# Substitutions in a minibinder against a C_GCAxxG_C_C family protein

The surface this binder covers is built mostly from helices, where small alanines and glycines lie among larger hydrophobic side chains, with loops adding aromatic and charged residues. It belongs to a C_GCAxxG_C_C family protein from Bacillota, and the binder is a helical protein of 70 residues.

Target sequence: MGLLQEEIGYPFNQLPTEMFWTARGGGAGWSSICGTLPPAMAAIGLVVDTDTAMQLVDELFGWFMVHPFPEYQPHGEGYAKVAGDSSLCHVQVTKWLAETGYRQDGPERSDRCGGASADVAKFTIEMLNAYADNAFEAAHAPAAVVGECMACHGGEGFADTRGKETCTECHGNLPDPHPDGY

Starting binder sequence: GVTNESFYEFVYEMSRRNPDAFGAAILYLILLAQKFRKGLLSDEEVKEVFRRVMEENGIPDEKLLEEIAN

The two are predicted to dock like this:
């Protein structure tokens, strides 16, 4: 009986939808984390244990890095599909606009972001279904260059940092000298 | 009836029509799909949740509901 209440009422009766209004535009127009990711992460965290949730979120972000958005184009629009190699709205949208020539405030960009939202929802639903069927296999990881950079910049390293975003998306002109061709 | 694509199409339409709605659409649709997969919701119950989400975000559209859930 407790499972029925949990499965029918929870979480719909405990989560105000307004909590994600500020995620639009990568955080109130700051073009930071893509607004599709926080709600997907929240859904994952609500339906599996914490250790599993962290693994599935890793898979989601790894997939997000390399997925050519938007795959879902239900009206036959024929939009270019562009992989952004970043979780940031700024990077994802700017690359798509550069490829397509459309404007940031046009209906085509709204279509792109609608398709991206559907792509994230589809991937997350399918991933959770695979997990529930004992068929989940992680297939996405940070780019190899992240491991290369973190060999020196991770832990107790030089100008240490953390993160899984593709370093070379932003870091292109390294100081001279710099080891290992970076 | 309701299929896996019904959820993806609903997220698409909510997201493109109302930028304030997309986060709620993603969260609720993922959770709803989990319950639907478990047999805990009928097609009609899913359709009613879709309708409620549309109404709460100011974009009611019974024609769209019939297209995506039927």
């Amino acid at each position: 009986m407790g499972l029925l209440q949990e499965e029918i009422g929870y979480p719909f009766n405990q989560l105000p939808t307004e909590m994600f209004w500020t995620a639009r535009g990568g955080g109130a127009g700051w073009s930071s984390i893509c607004g599709t990711l926080p709600p997907a992460m929240a859904a994952i965290g609500l339906v599996v244990d914490t250790d599993t949730a962290m693994q599935l979120v890793d898979e989601l972000f790894g997939w997000f890095m390399v997925h050519p958005f938007p795959e879902y184009q239900p009206h036959g629009e024929g939009y270019a599909k562009v992989a952004g190699d970043s979780s940031l709205c700024h990077v994802q949208v700017t690359k798509w606009l550069a490829e397509t020539g459309y404007r940031q405030d046009g209906p085509e960009r709204s279509d792109r972001c609608g398709g991206a939202s559907a792509d994230v929802a589809k991937f997350t639903i399918e991933m959770l279904n695979a997990y529930a069927d004992n068929a989940f296999e992680a297939a996405h990881a940070p780019a190899a260059v992240v491991g290369e950079c973190m060999a020196c910049h991770g832990g107790e390293g030089f100008a240490d940092t953390r993160g899984k975003e593709t370093c070379t998306e932003c870091h292109g002109n390294l100081p001279d000298p710099h080891p290992d061709g970076y | 009836g309701v299929t896996n694509e019904s959820f993806y199409e609903f997220v698409y339409e909510m997201s493109r029509r109302n930028p304030d709605a997309f986060g709620a659409a993603i969260l609720y649709l993922i959770l709803l799909a989990q319950k639907f997969r478990k047999g805990l919701l009928s097609d009609e119950e899913v359709k009613e949740v879709f309708r409620r989400v549309m109404e709460e975000n100011g974009i009611p559209d019974e024609k769209l509901l019939e297209e995506i859930a039927n």

Every structure here is predicted, and every outcome is computed from those structures rather than measured. Each candidate makes substitutions in the binder, starting from the best design so far, and is compared with that design.

## E45D

Q: Should I expect E45D to boost binding?

A: No, expect little change. Neither glutamate nor the shorter aspartate keeps in contact with the target from this spot on binder helix 3. The starting design stays.

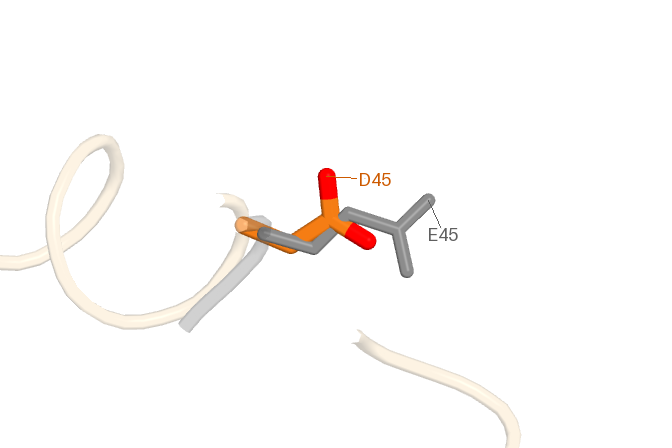
E45D is shown with the old side chain gray and the new one orange; target residues, blue in close-ups, are too distant to appear here. Only one of the repeated predictions is pictured each time, with dashes for its possible hydrogen bonds; only those that persist from model to model count as bonds in the text.

## K38R

Q: Would K38R make the binder better?

A: Probably not; it looks unchanged. The substitution keeps a positive charge on binder helix 2, and neither side chain engages the target steadily. Binder R37 loses its hydrogen bond to target N129 at no evident cost. K38 stays.

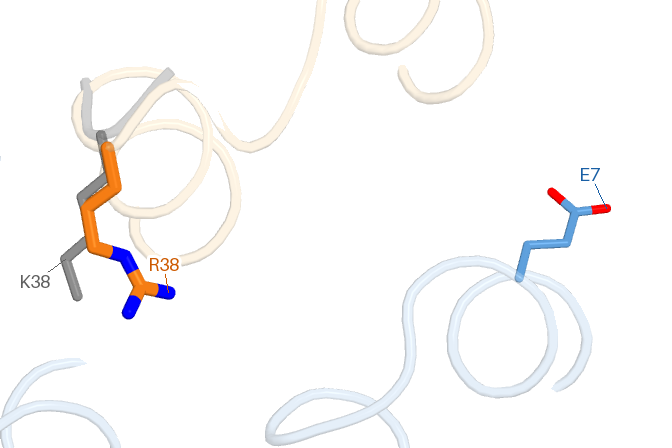
K38R is shown with target E7.

## E9R

Q: Does E9R hurt or help binding to the target?

A: It is predicted to help. On binder helix 1, glutamate rests against target Y72. Arginine keeps that contact, adds a backbone hydrogen bond with Y72 and reaches target P74, while binder Y12 gains target H75. The longer side chain may fit this loop better. E9R is carried forward.

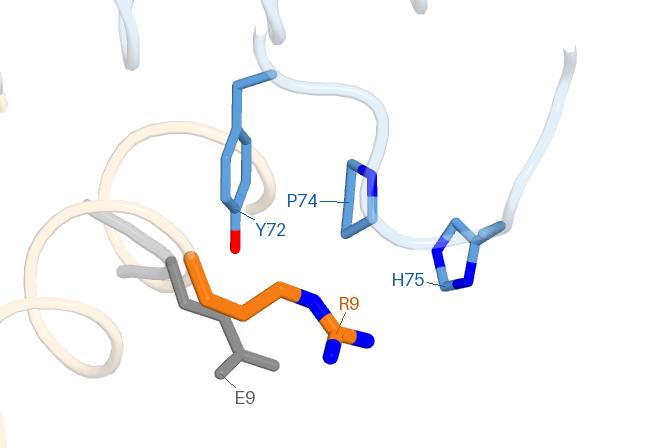
E9R is shown with target Y72, P74 and H75.

## E56Q

Q: Is binding preserved in the E56Q candidate?

A: Yes, predicted binding is essentially preserved. Glutamate only grazes target M1 and L3, whereas the glutamine amide hydrogen-bonds to the M1 backbone. A bond to a possibly mobile chain end may be worth little, and E56 stays.

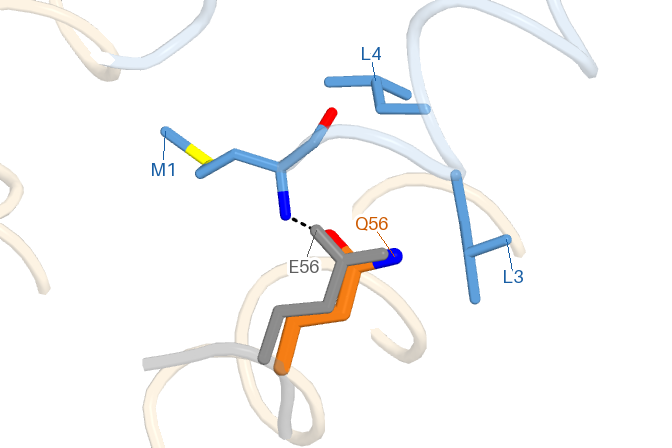
E56Q is shown with target M1, L3 and L4.

## E5Q and Y8H

Q: Should I expect E5Q with Y8H to boost binding?

A: No, expect a decline. Binder position 5 loses its hydrogen bond and packing with target Y72. The smaller ring at position 8 still meets target K122 but also leaves Y72. A looser hold on that tyrosine is a plausible cause, though the two effects are not separated here. Neither substitution is kept.

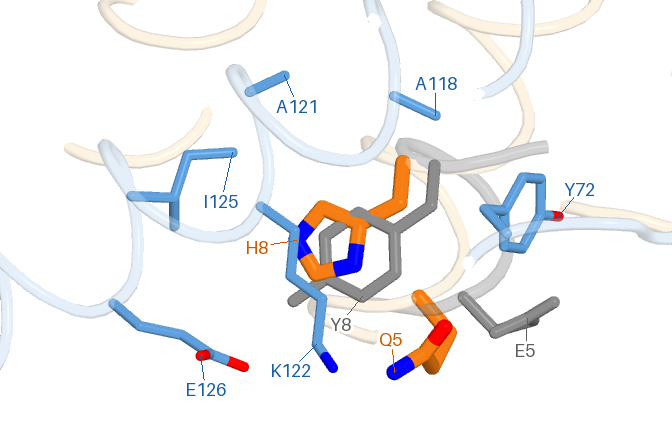
E5Q and Y8H are shown with target residues including Y72, K122 and I125.

## I30W

Q: Would I30W make the binder better?

A: Probably not; it looks worse. Isoleucine on binder helix 2 nestles among target A40, A43, A121, T124 and I125. Tryptophan keeps only I125 of these, reaching instead to target V47 and L128 and hydrogen-bonding to N129. Its ring seems too bulky for the alanine-lined recess, so I30 stays.

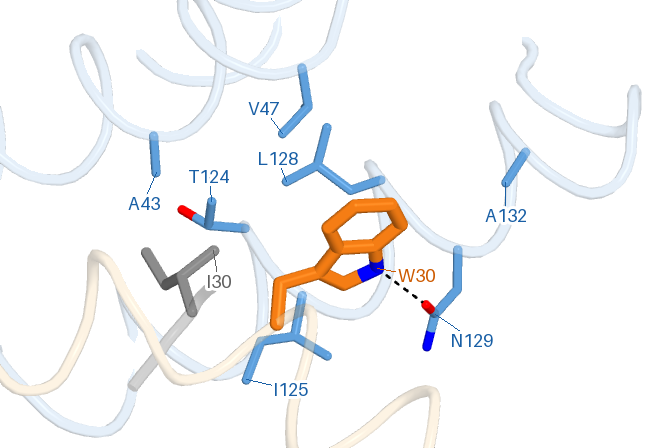
I30W is shown with target residues including A43, V47, I125, L128 and N129.

## F22A

Q: Does F22A hurt or help binding?

A: It helps, according to the prediction. Phenylalanine on binder helix 2 lies against target A23, R24, G35 and T36, while alanine makes no lasting contact. Binder Y28 gains packing with target L15, but the contacts do not readily explain the improvement. Perhaps the rigid ring fits awkwardly. F22A is carried forward.

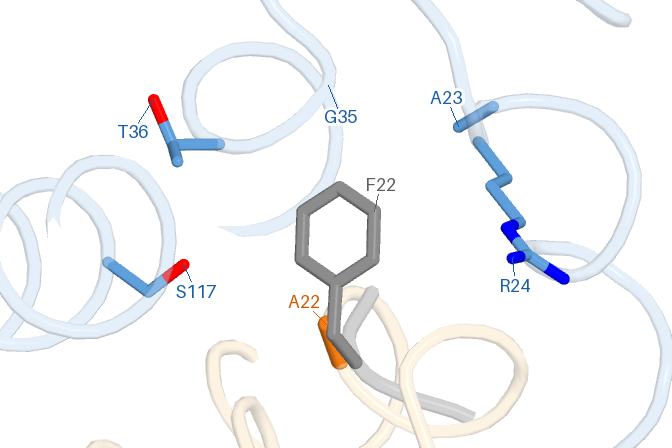
F22A is shown with target A23, R24, G35, T36 and S117.

## R52Q

Q: Is binding preserved with R52Q?

A: Yes, it is essentially preserved in the model. Arginine on binder helix 3 has no stable target partner, while the neutral glutamine leans on target L3. This contact near the chain end brings no clear benefit, and the substitution is set aside.

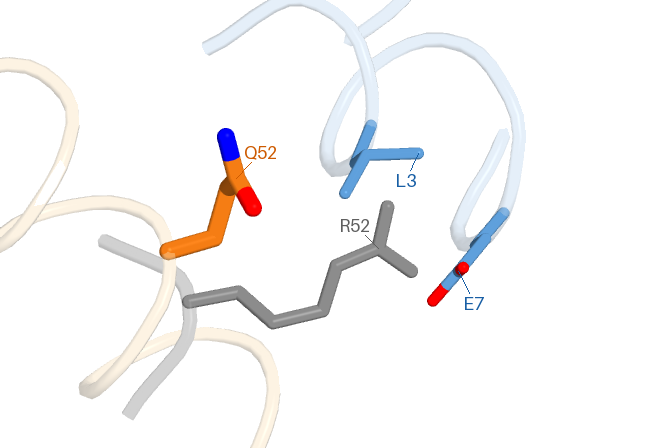
R52Q is shown with target L3 and E7.

## Y28G and A33F

Q: Should I expect Y28G with A33F to boost binding?

A: No, expect it to fall. Binder Y28 covers target F12, L15 and T17 and hydrogen-bonds to the L15 backbone; glycine merely brushes F12. At binder position 33, phenylalanine meets target I125 just as alanine does. Losing the tyrosine, or putting flexible glycine in a helix, could explain the decline, but the added bulk may contribute. Both are dropped.

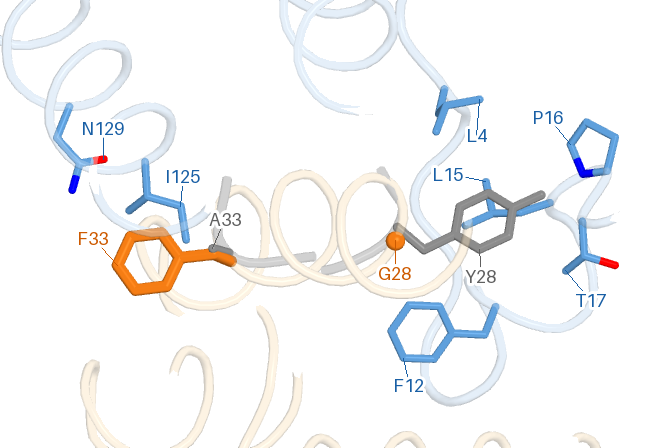
Y28G and A33F are shown with target residues including F12, L15, T17 and I125.

## R9F

Q: Would R9F improve the binder?

A: Probably not; it looks worse. Arginine packs against target Y72 and P74. Phenylalanine shifts to P74 and H75, with a backbone hydrogen bond to Y72. Since arginine outranks both glutamate and phenylalanine, this loop may prefer a long, flexible, positive side chain. R9 stays.

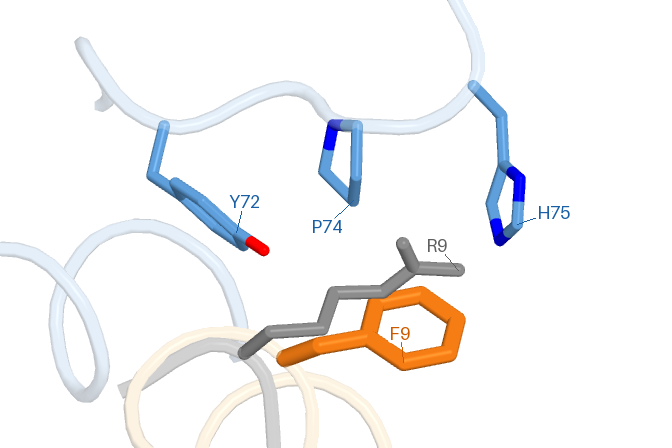
R9F is shown with target Y72, P74 and H75.

## R9F, P19W and L31I

Q: Do R9F, P19W and L31I together hurt or help binding?

A: They are predicted to hurt badly. Binder F9 adds contact with target H75, and W19 keeps proline's contact with target R24 while adding C113. Binder I31 retains target F12 and A43 but trades L46 for P11.

R9F is unfavorable alone. The larger drop suggests a further cost from tryptophan's bulk or isoleucine's branching near the backbone, though neither is isolated. None is kept.

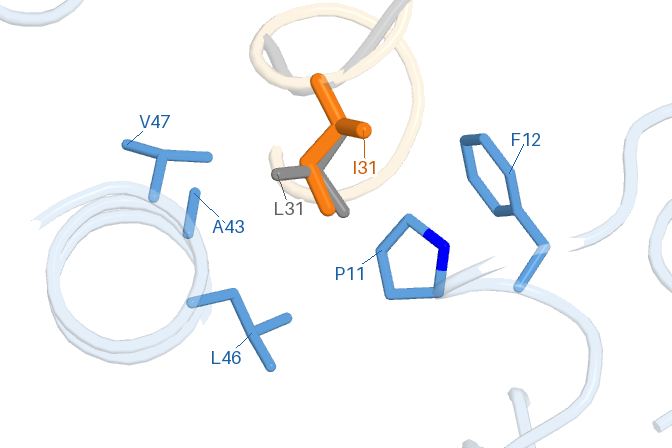
L31I is shown with target P11, F12, A43, L46 and V47.

## E56D

Q: Is binding preserved in the E56D candidate?

A: Yes, computed binding is about the same. Glutamate has no consistent target contact in the best design so far, and aspartate only skims target M1 and L3. As with E56Q, the position seems to matter little. E56 stays.

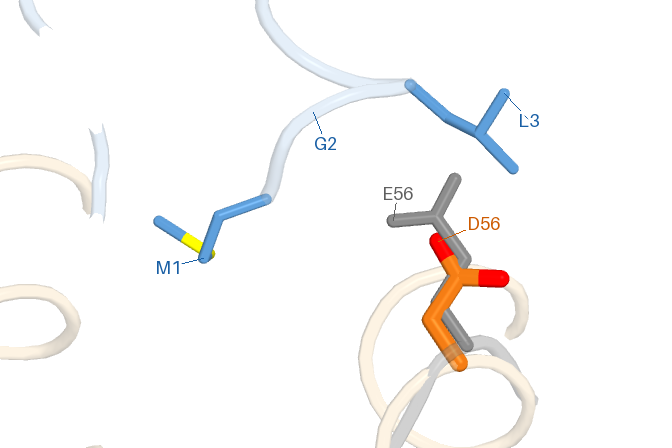
E56D is shown with target M1, G2 and L3.

## S15H and A22M

Q: Should I expect S15H with A22M to boost binding?

A: Yes, a boost is predicted. Serine on binder helix 1 hardly reaches target G114 and S117, whereas histidine lies against S110, C113 and G114. Methionine reaches target G35 and S117, which alanine does not.

Both may fill space over the target's glycines, with methionine bending where the original phenylalanine cannot. Neither earns the credit alone, and both are carried forward.

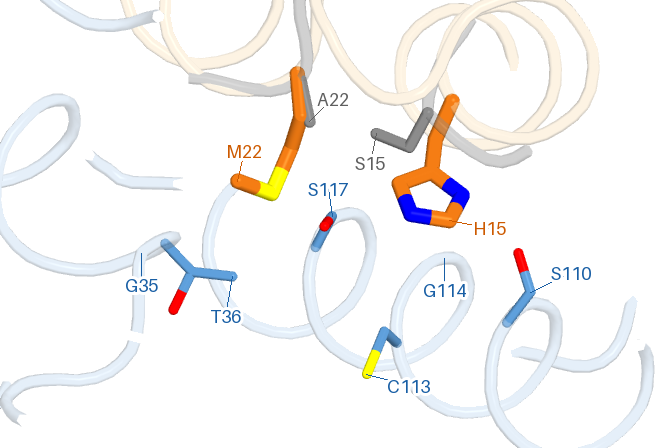
S15H and A22M are shown with target G35, T36, S110, C113, G114 and S117.

## L29A, E45D and R52Y

Q: Would L29A, E45D and R52Y make the binder better?

A: Probably, yes. Binder position 29 gives up target L4 and just grazes I125, while binder D45 brushes target I8. At position 52, arginine's contact with target L3 gives way to tyrosine resting on T17. E45D alone changes little in the starting design, so the smaller alanine or the new ring is the likelier cause. All three are carried forward.

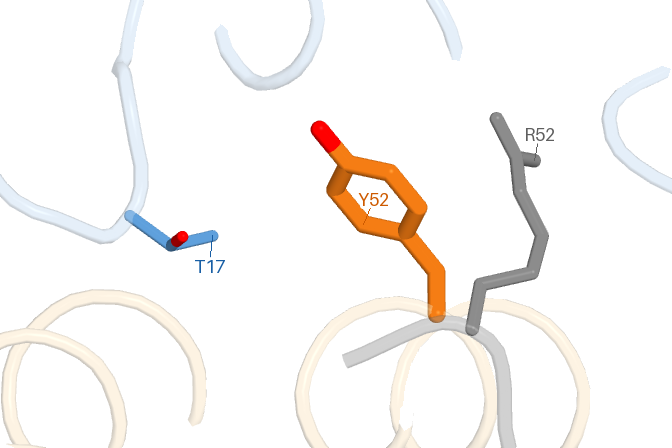
R52Y is shown with target T17, with the old binder laid onto the new pose.

## R37H

Q: Does R37H hurt or help binding?

A: It hurts predicted binding greatly. Arginine on binder helix 2 packs against target N129 and forms a salt bridge with D133. Histidine, shorter and mostly neutral, loses both and only skims target V47. Binder Q34 also loses target L128 and N129, suggesting that arginine's reach and charge secure this end of the helix. R37 stays.

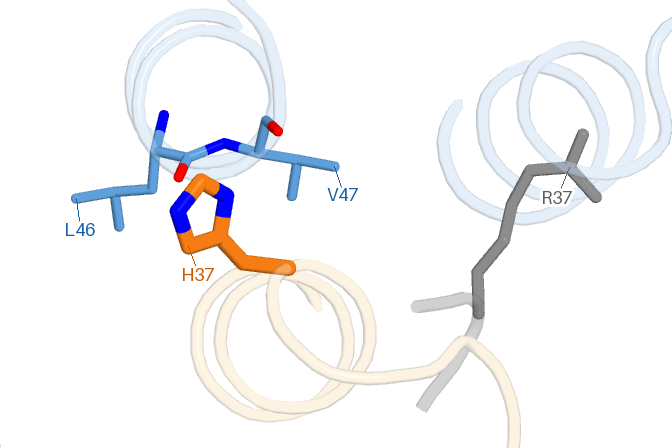
R37H is shown with target L46 and V47, with the old binder laid onto the new pose.

## I30S

Q: Is binding preserved with I30S?

A: Yes, the prediction is essentially unchanged. Small, polar serine gives up isoleucine's packing and makes only glancing contact with target A43, T124 and I125. The contacts do not explain this tolerance, but together with I30W it suggests that overfilling the recess costs more than underfilling it. I30 stays.

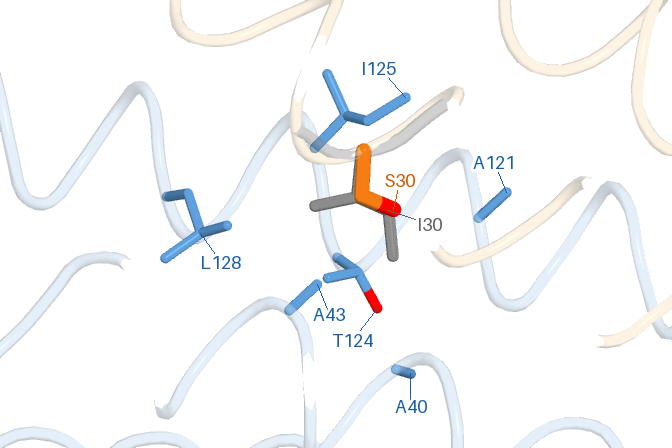
I30S is shown with target A40, A43, A121, T124, I125 and L128.

## L32A

Q: Should I expect L32A to boost binding?

A: No, expect no real change. Leucine rests on target F12, which alanine scarcely reaches. Binder V49 gains contact with that ring and may compensate. L32 stays.

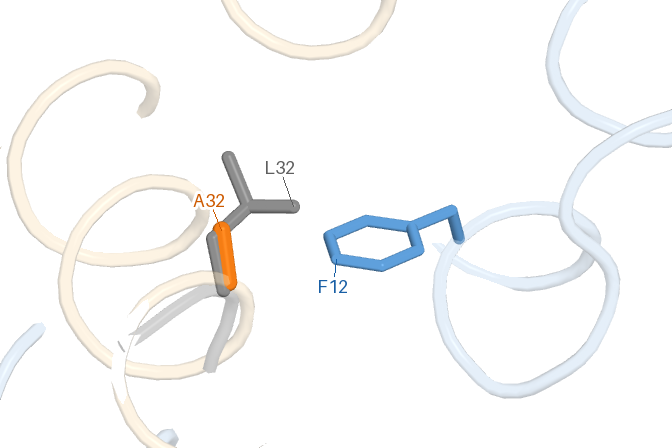
L32A is shown with target F12.

## E5I

Q: Would E5I make the binder better?

A: Probably not; it looks much the same. Isoleucine loses glutamate's hydrogen bond and packing with target Y72, so these appear dispensable. That hints that Y8H is the costlier half of the earlier pair with E5Q. E5 stays.

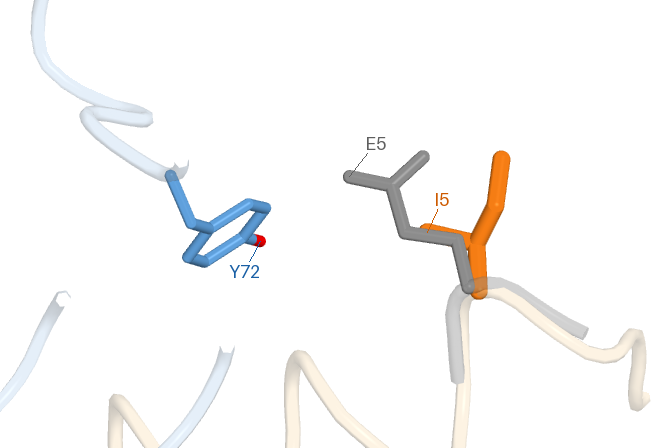
E5I is shown with target Y72.

## What this target wants from a binder

The best design overall is the candidate that adds L29A, E45D and R52Y. Relative to the start it also carries E9R, S15H and F22M, and it ranks far higher, with a confidently predicted interface.

Final binder sequence: GVTNESFYRFVYEMHRRNPDAMGAAILYAILLAQKFRKGLLSDEDVKEVFRYVMEENGIPDEKLLEEIAN

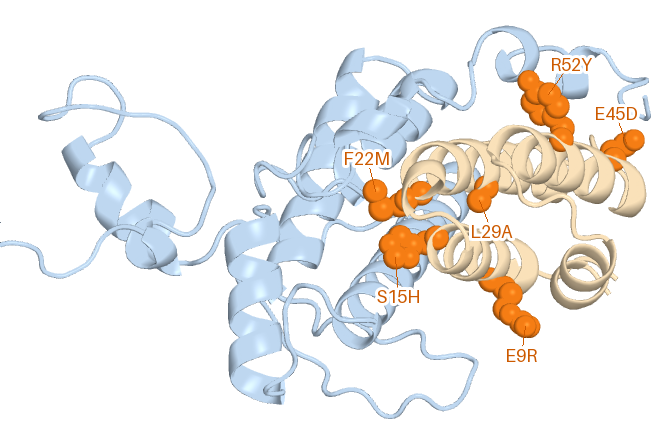
The final complex is shown with the target pale blue, the binder pale orange and the side chains that differ from the start as orange spheres.

Binder helices 1 and 2 carry most of the interface. The predictions favor arginine at position 37, facing target D133, and at position 9, beside target Y72 and P74. Grouped substitutions give less direct support for tyrosines at binder positions 8 and 28 and leucine at 31. The predictions also favor H15 with flexible M22, and small A29 with D45 and aromatic Y52, each as a set. Binder Y12, I26 and L27 pack broadly in the model but are untested.

Binder positions 5, 32, 38, 45 and 56 tolerate the single substitutions tried, and position 30 accepts serine as well as isoleucine. The predictions favor avoiding phenylalanine at 9 and 22, tryptophan at 30, and the Y28G and A33F pair. They weigh most heavily against histidine at 37 and the combination of R9F, P19W and L31I.